How can one small binder satisfy a surface that is basic in one place, acidic in another and greasy in between? That was the problem posed by a largely helical site on a LysR family transcriptional regulator from Klebsiella pneumoniae. Nothing was measured in a lab: every structure and outcome here was a computational prediction.

The target sequence was: MREELDFKSLRFFSALYRLGNVSPAADALDISQPTGSLLLKKLRDHFADPLFVRVGQRMIPTPRADAIAPHHLDSSPACR

The starting binder was a nanobody: QVQLVESGGGSAQPGGSLRLSCAVSGSNFTPLLMGWFRQAPGKQRELVARISQSGSRKNYADSVKGRFTISRDNGWNTVYLQSNSLKPEDSAVYYCNVFVLREGTFYVDEYWGQGTQVTVSS

Predicted complex (target, then binder):
Amino acid sequence: MREELDFKSLRFFSALYRLGNVSPAADALDISQPTGSLLLKKLRDHFADPLFVRVGQRMIPTPRADAIAPHHLDSSPACR
Amino acid sequence: QVQLVESGGGSAQPGGSLRLSCAVSGSNFTPLLMGWFRQAPGKQRELVARISQSGSRKNYADSVKGRFTISRDNGWNTVYLQSNSLKPEDSAVYYCNVFVLREGTFYVDEYWGQGTQVTVSS
Repeated sequence: MREELDFKSLRFFSALYRLGNVSPAADALDISQPTGSLLLKKLRDHFADPLFVRVGQRMIPTPRADAIAPHHLDSSPACR
Repeated sequence: QVQLVESGGGSAQPGGSLRLSCAVSGSNFTPLLMGWFRQAPGKQRELVARISQSGSRKNYADSVKGRFTISRDNGWNTVYLQSNSLKPEDSAVYYCNVFVLREGTFYVDEYWGQGTQVTVSS
């Protein structure tokens, strides 16, 4: 039986999905990078999936992560 | 709904200074990571500076370290970029970039400003 994820882990997932790296995702939530890495490990264990893989300098979502993520919200026309 | 209002751009001489501001307005959100990007003609957009929610951690592009200072005022939900010792290569459109937590949810949303031109002439 898999334990339910808490809001902290889900916020980190959302931040990582938007920001593409653990360090800025952790900064967005005012948590340490080691705490962010532990939350990523918790997410990976829960979903039994890497969720993000490193490609170059960024962490790219897996198809599983894309299926979990909320729909893309409004972004600035100038930058996205 | 969240809105970003940028100000402080314009023209400067080499060695001069400009202070950019970006005010975040709206309801039902908490600003998180805030920062500035820039894009010169024919170049990719690049990170200039970022500041964490509390302001305790700041990151700068190597090209601006020691010359630019990012800060924020959480009472007014505003991020600033104090740009000193300006060089012609700093000429670009500068964009405010803000991540927010949607209150009552775990959703993190990203917003961009419209951009403000900074031009440094000789």

Numbering runs sequentially along each chain, not by an antibody scheme. At the start, the binder's CDR3 lay along the target helix spanning Phe7 to Leu19, with binder Asp109 paired to target Arg18. CDR1 rested on the target's Leu19, Pro24, Asp27 and Ala28, while CDR2 faced its Asp27 and Asp30. Each trial made mutations in the template, meaning the best binder so far.

Trial 1, Phe99→Tyr/Val108→Ile, was predicted to strengthen binding. In CDR3, Tyr99 covered the target's Arg18 and Leu19 as phenylalanine had. Ile108 kept the backbone hydrogen bonds to target Ser14 and Arg18 and, being one carbon larger, also leaned against Arg18. That extra packing may have helped, though the two mutations were not separated. The pair became part of the template.

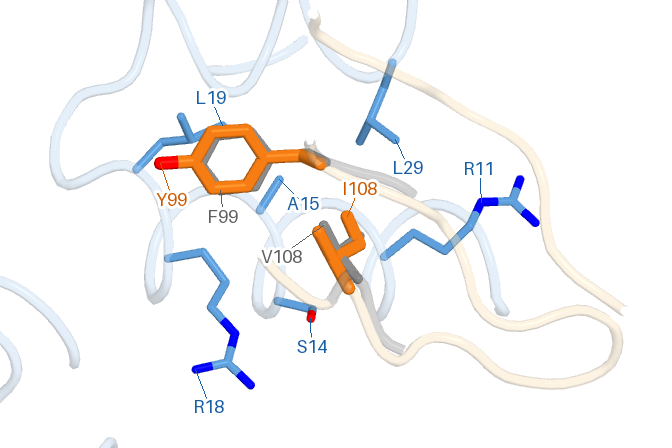
Phe99→Tyr/Val108→Ile beside target Ser14, Arg18 and Leu19, with old side chains gray, new ones orange and target residues blue. Each close-up shows one of several predicted models, with close polar atoms joined by dashes; only those that persist from model to model count as bonds in the text.

In trial 2, Leu33→Phe/Ile108→Thr, predicted affinity decreased sharply. Leu33 in CDR1 had fitted among the target's Leu19, Pro24, Asp27 and Ala28, and Ile108 against its Ser14, Ala15 and Arg18. The variant could not be placed reliably. A bulky ring might have crowded the first patch, or a polar hydroxyl might have suited the second poorly.

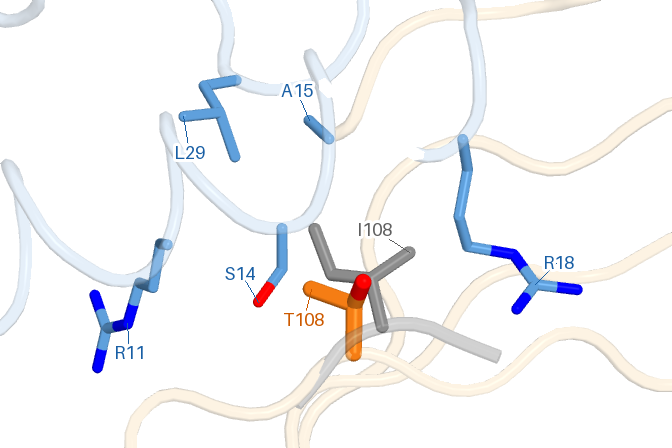
Ile108→Thr near target Ser14, Ala15 and Arg18.

Trial 3, Tyr107→Phe, left predicted affinity about the same. This CDR3 ring still met target Pro70 but no longer Leu73, and binder Gln53 slipped off target Asp30. The hydroxyl therefore seemed dispensable, although the template kept its tyrosine.

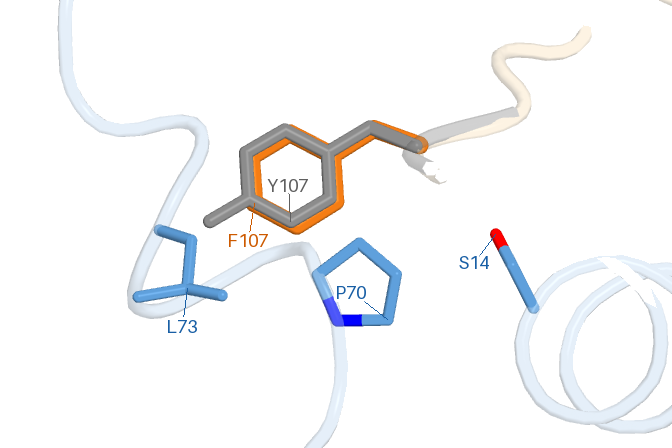
Tyr107→Phe beside target Pro70 and Leu73.

Leu32→Phe/Ser54→Thr, in trial 4, was predicted to weaken binding greatly. The binder's Leu32 had touched target Ala28, while Ser54 in CDR2 held target Asp30 through backbone and side-chain hydrogen bonds. No trustworthy complex emerged. Threonine retains a hydroxyl, but its added methyl could have disturbed that close geometry, and the larger ring in CDR1 was equally suspect.

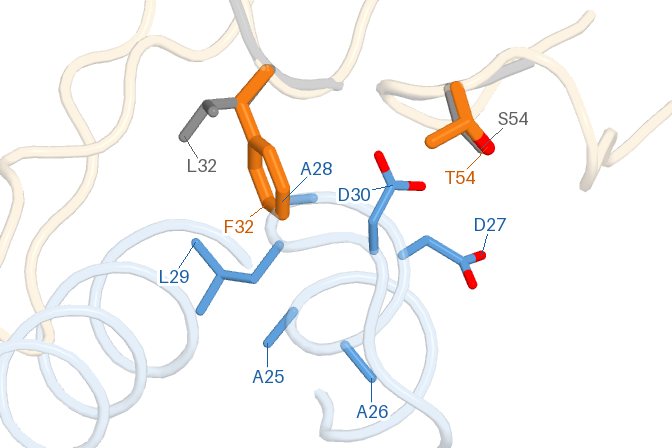
Leu32→Phe/Ser54→Thr laid onto the earlier design's pose, near target Ala28 and Asp30.

Trial 5 combined Arg57→His/Arg102→Pro, and predicted affinity decreased. Arg57 in CDR2 had formed a salt bridge with target Asp27 and a hydrogen bond to the backbone of target Ile31. The shorter, mostly neutral histidine merely rested against Asp27. Pro102 gave up a glancing contact with target Leu73, and the binder's Leu32 and Gln53 also lost their packing. The missing polar bonds offered one explanation, and a CDR3 constrained by proline another.

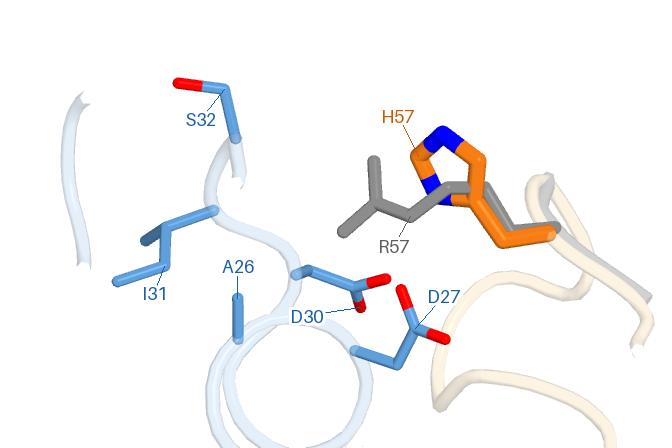
Arg57→His near target Asp27 and Ile31.

In trial 6, Leu33→Met alone brought a large decrease in predicted affinity. Leucine's seat among the target's Leu19, Pro24, Asp27 and Ala28 gave way to an uncertain placement of the whole binder. Since methionine is also hydrophobic, this patch probably depended on leucine's compact, branched shape as well as its greasiness.

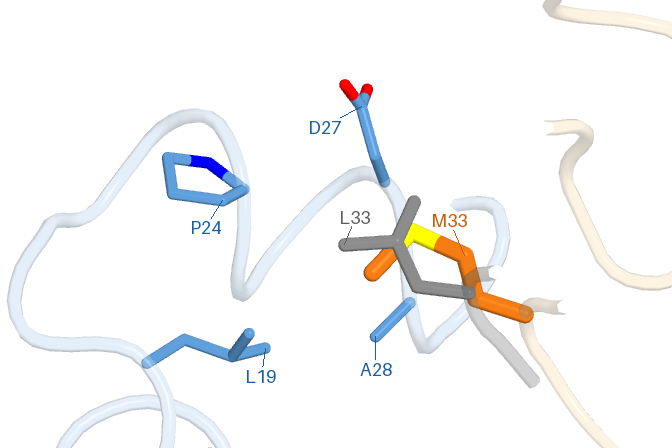
Leu33→Met among target Leu19, Pro24, Asp27 and Ala28.

Trial 7, Arg102→Trp/Phe106→Met, was predicted to weaken binding. Trp102 reached target His72, and Met106 kept phenylalanine's contacts with the target's Leu10, Arg11 and Ser14 while adding Pro70. Neighbouring CDR3 residues gained contacts too, but binder Ile108 lost its backbone hydrogen bond to target Ser14, and binder Gln53 left target Asp30. The new contacts apparently could not repay those losses, or perhaps the loss of the ring at 106.

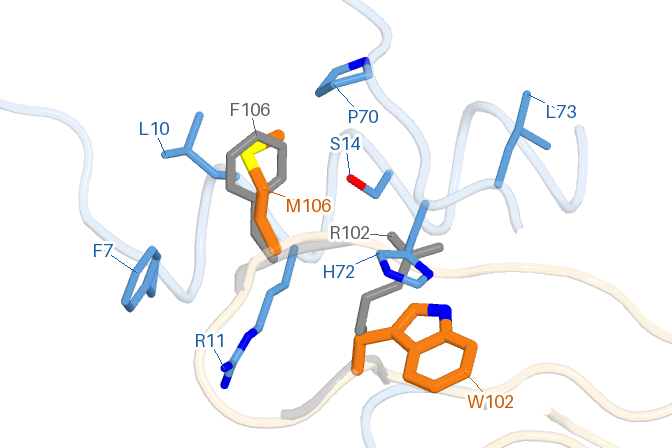
Arg102→Trp/Phe106→Met near target Leu10, Arg11, Pro70 and His72.

With Tyr99→Met in trial 8, predicted affinity decreased steeply. Methionine still touched the target's Arg18 and Leu19, but the binder shifted, and its Ser52 and Gln53 came away from target Asp27 and Asp30. A flat, rigid ring at 99 may thus have helped set the orientation of the whole nanobody, with effects as far off as CDR2.

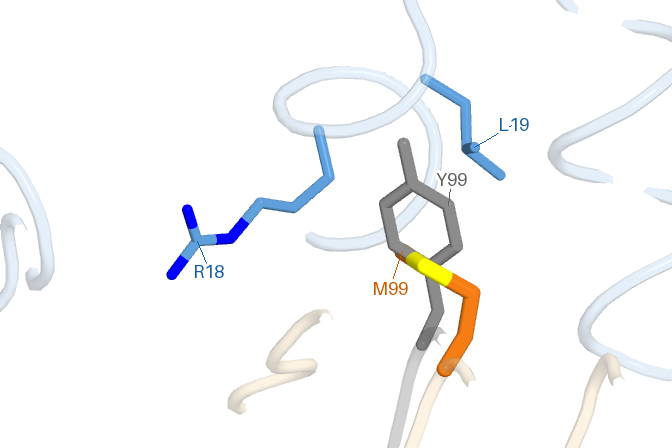
Tyr99→Met against target Arg18 and Leu19.

Trial 9, Arg57→Leu/Tyr107→Phe, was predicted to weaken binding severely, and it yielded no dependable arrangement of the two proteins. Because Tyr107→Phe had been harmless alone, suspicion fell on Leu57. A hydrocarbon side chain could neither complement target Asp27 nor donate a hydrogen bond to the backbone of target Ile31.

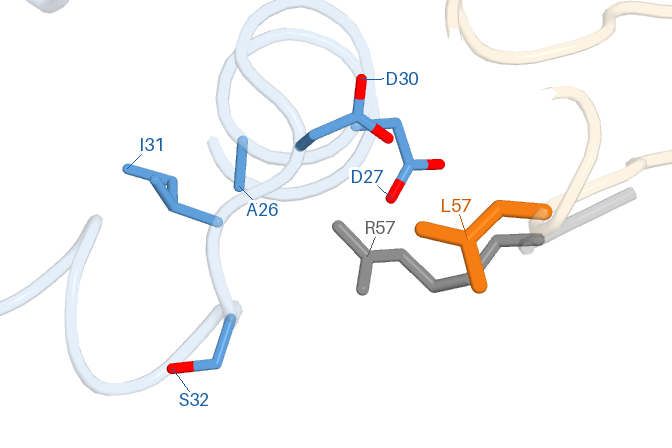
Arg57→Leu near target Asp27 and Ile31.

Gln53→Lys/Tyr99→Phe, in trial 10, made little difference to predicted affinity and was not kept. Lys53 touched target Asp30 as glutamine had, without forming a salt bridge. Phe99 preserved the packing on target Arg18 and Leu19, though binder Ile108 lost its hydrogen bond to target Ser14. Set beside the methionine result, this suggested that the ring at 99 mattered more than its hydroxyl.

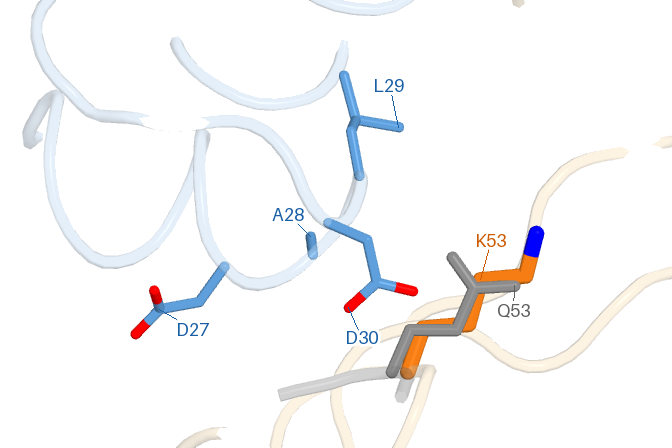
Gln53→Lys beside target Asp27 and Asp30.

In trial 11, Gln53→Arg/Arg102→Pro, predicted affinity decreased. Arg53 simply took over the contact with target Asp30, while Pro102 lost a faint touch on target Leu73. Such small contact changes explained little. Proline at 102 had now appeared in two unfavourable pairs, hinting at a cost to the shape of the loop.

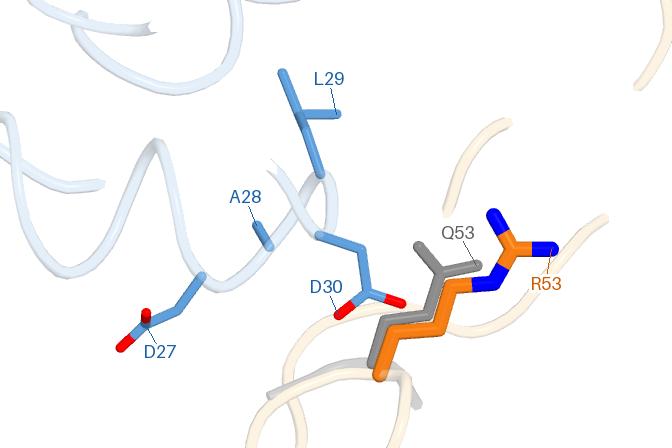
Gln53→Arg beside target Asp27 and Asp30.

Trial 12, Phe106→Trp, increased predicted affinity. Phenylalanine had lain against the target's Leu10 and Arg11, whereas the broader indole also spread over its Phe7, Phe13, Ser14 and Pro70. Filling this largely hydrophobic space between helix and loop apparently outweighed losing both the backbone hydrogen bond from 106 to target Ser14 and binder Gln53's packing on target Asp30. The gain belonged to this one mutation, and Trp106 joined the template.

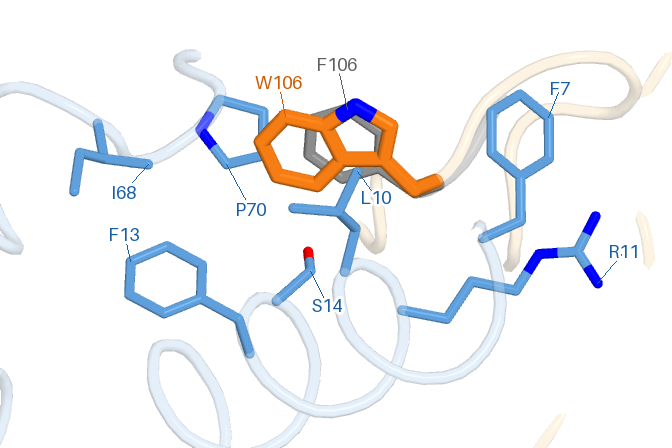
Phe106→Trp among target Phe7, Leu10, Arg11, Phe13, Ser14 and Pro70.

Trial 13, Arg57→Lys/Arg102→Phe, left predicted binding essentially unchanged, so the template stood. Lys57 stayed against target Asp27 but lacked the salt bridge and the bond to target Ile31. Phe102 kept contact with target Leu73 while dropping a hydrogen bond to the backbone of target His71. A positive charge near the acidic patch may have been enough at 57, even without arginine's exact bonds.

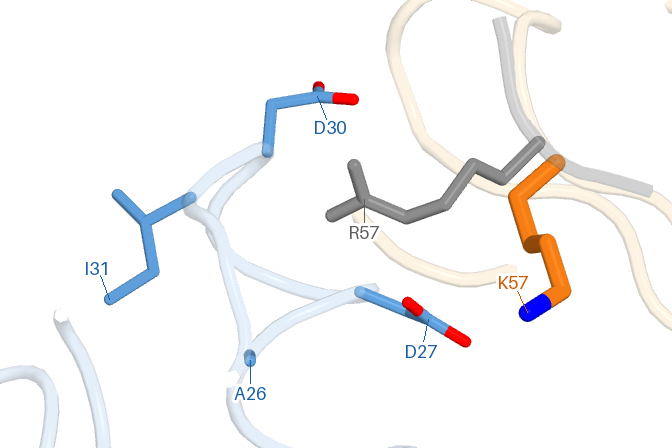
Arg57→Lys near target Asp27, Asp30 and Ile31.

For trial 14, Gln53→Leu/Thr105→Asp, the prediction was much weaker binding. Leu53, like glutamine, only grazed the target, and Asp105 retained the backbone hydrogen bond to target Arg11. The contacts did not account for so large a drop, but placing an acid near a target arginine was clearly no guarantee of a gain.

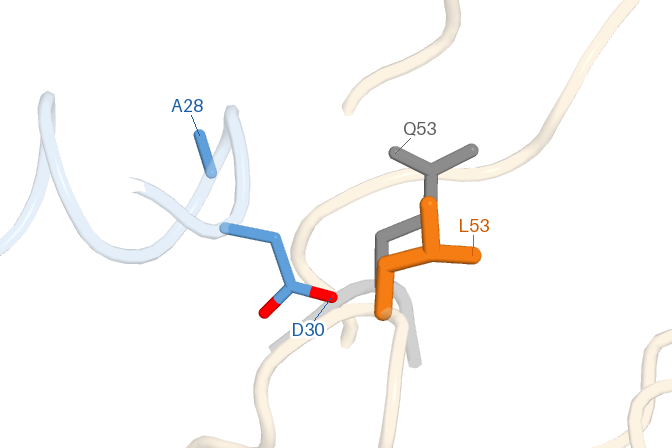
Gln53→Leu near target Ala28 and Asp30.

Gln53→Tyr/Trp106→Tyr, in trial 15, sharply decreased predicted affinity. Tyr53 hardly reached target Asp30. Tyr106 packed only against the target's Leu10 and Arg11, and although its backbone bonded to target Ser14, that of binder Ile108 no longer did. Giving up the indole's broad coverage was a likely contributor.

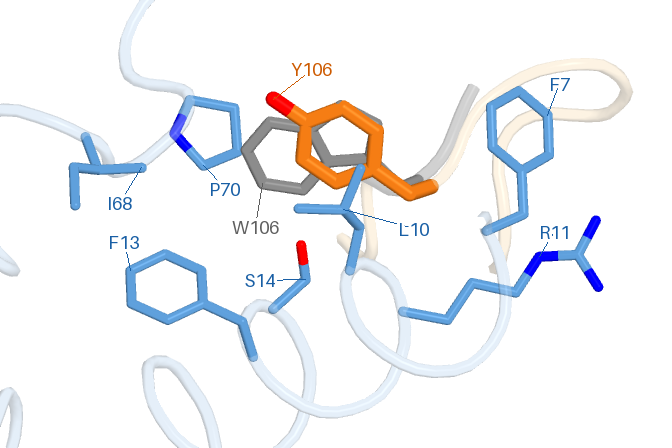
Trp106→Tyr among target Phe7, Leu10, Arg11, Phe13 and Pro70.

Trial 16, Gln53→Asn/Trp106→Tyr, was also predicted to weaken binding, though less severely. Tyr106 showed the same shrunken footprint, and Asn53 just brushed target Asp30. The repeated loss pointed to the smaller ring at 106. The difference between the two trials implied that asparagine was easier to accommodate at 53 than tyrosine, for reasons the contacts did not reveal.

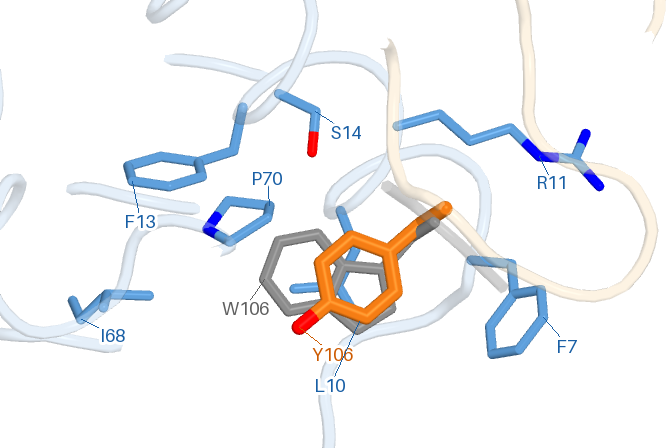
Trp106→Tyr beside target Leu10, Arg11 and Ser14.

In trial 17, Leu101→Phe/Gly104→Asp, predicted affinity fell a long way. Within CDR3, Leu101 had rested on target Arg11 and Gly104 had skimmed target Phe7. The variant found no convincing position, so its contacts were unknown. The ring may have been too bulky, or replacing glycine may have strained the loop and put a charge beside a hydrophobic surface.

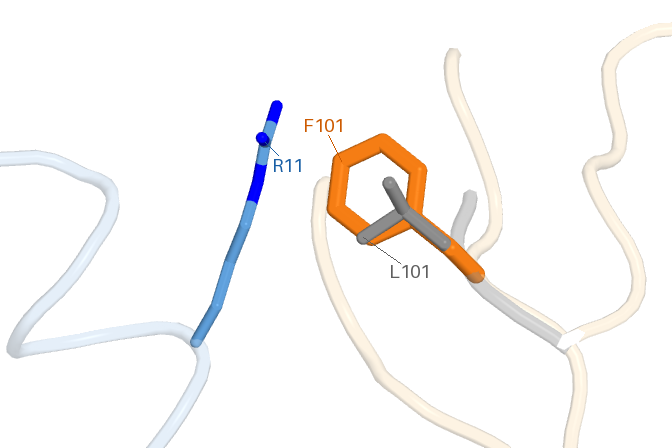
Leu101→Phe laid onto the earlier design's pose, beside target Arg11.

Trial 18, Gln53→Arg/Asn59→Arg, was predicted to strengthen binding. Both CDR2 positions had been at the fringe of the interface. Now Arg53 made a backbone hydrogen bond to target Asp30, and the long Arg59 formed a salt bridge with target Asp27. Binder Arg57 gave up its own bridge to that aspartate, and binder Leu32 left target Ala28. More positive charge facing the acidic patch plausibly helped, though neither mutation was tested alone. Both entered the template.

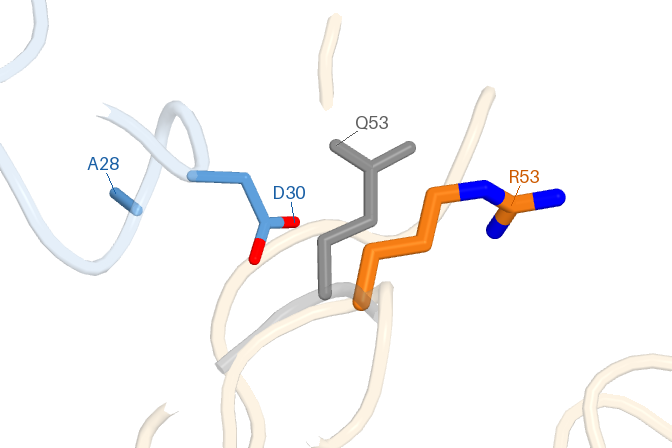
Gln53→Arg near target Ala28 and Asp30.

Trial 19 applied Arg57→Lys/Arg102→Phe to this new template, and predicted affinity held steady. Lys57 kept the hydrogen bond to target Ile31 and added a salt bridge with target Asp27. Phe102 settled on target Leu73, where arginine had made no lasting contact. The added contacts brought no clear advantage, and the pair was not carried forward.

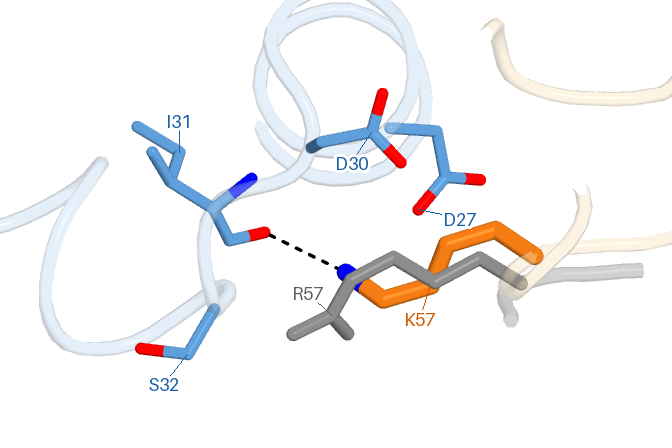
Arg57→Lys beside target Asp27 and Ile31.

The best design overall was the template from trial 18, carrying Gln53→Arg/Asn59→Arg/Phe99→Tyr/Phe106→Trp/Val108→Ile. Its interface was modelled with confidence, and its predicted binding was far stronger than that of the starting nanobody.

Its sequence was: QVQLVESGGGSAQPGGSLRLSCAVSGSNFTPLLMGWFRQAPGKQRELVARISRSGSRKRYADSVKGRFTISRDNGWNTVYLQSNSLKPEDSAVYYCNVYVLREGTWYIDEYWGQGTQVTVSS

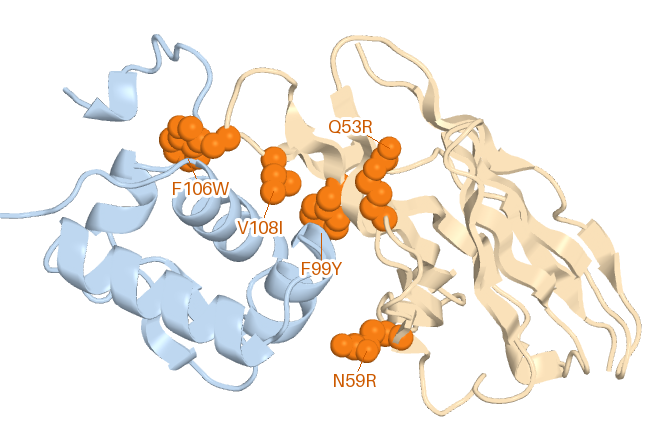
The whole final complex, with the target pale blue, the binder pale orange and the side chains that differ from the start as orange spheres.

So what did this target want from a binder? In CDR3, the predictions favoured tryptophan at 106, spanning the target's Phe7, Leu10, Phe13 and Pro70, and an aromatic ring at 99 over its Arg18 and Leu19. The best design also had a branched hydrophobic residue at 108, with its backbone bonded to target Ser14 and Arg18, and retained binder Leu101 and Asp109 against target Arg11 and Arg18. In CDR1, leucine was preferred at 33. In CDR2, the predictions favoured positive charge facing the target's Asp27 and Asp30: arginines at 53 and 59 together, and arginine or lysine at 57, alongside the hydrogen bonds of binder Ser54.

The predictions argued against methionine at binder positions 33 and 99 and, on the less direct evidence of paired mutations, against a smaller side chain at 106, an uncharged one at 57 or proline at 102. Phenylalanine was tolerated at 102 and 107, but brought no predicted gain.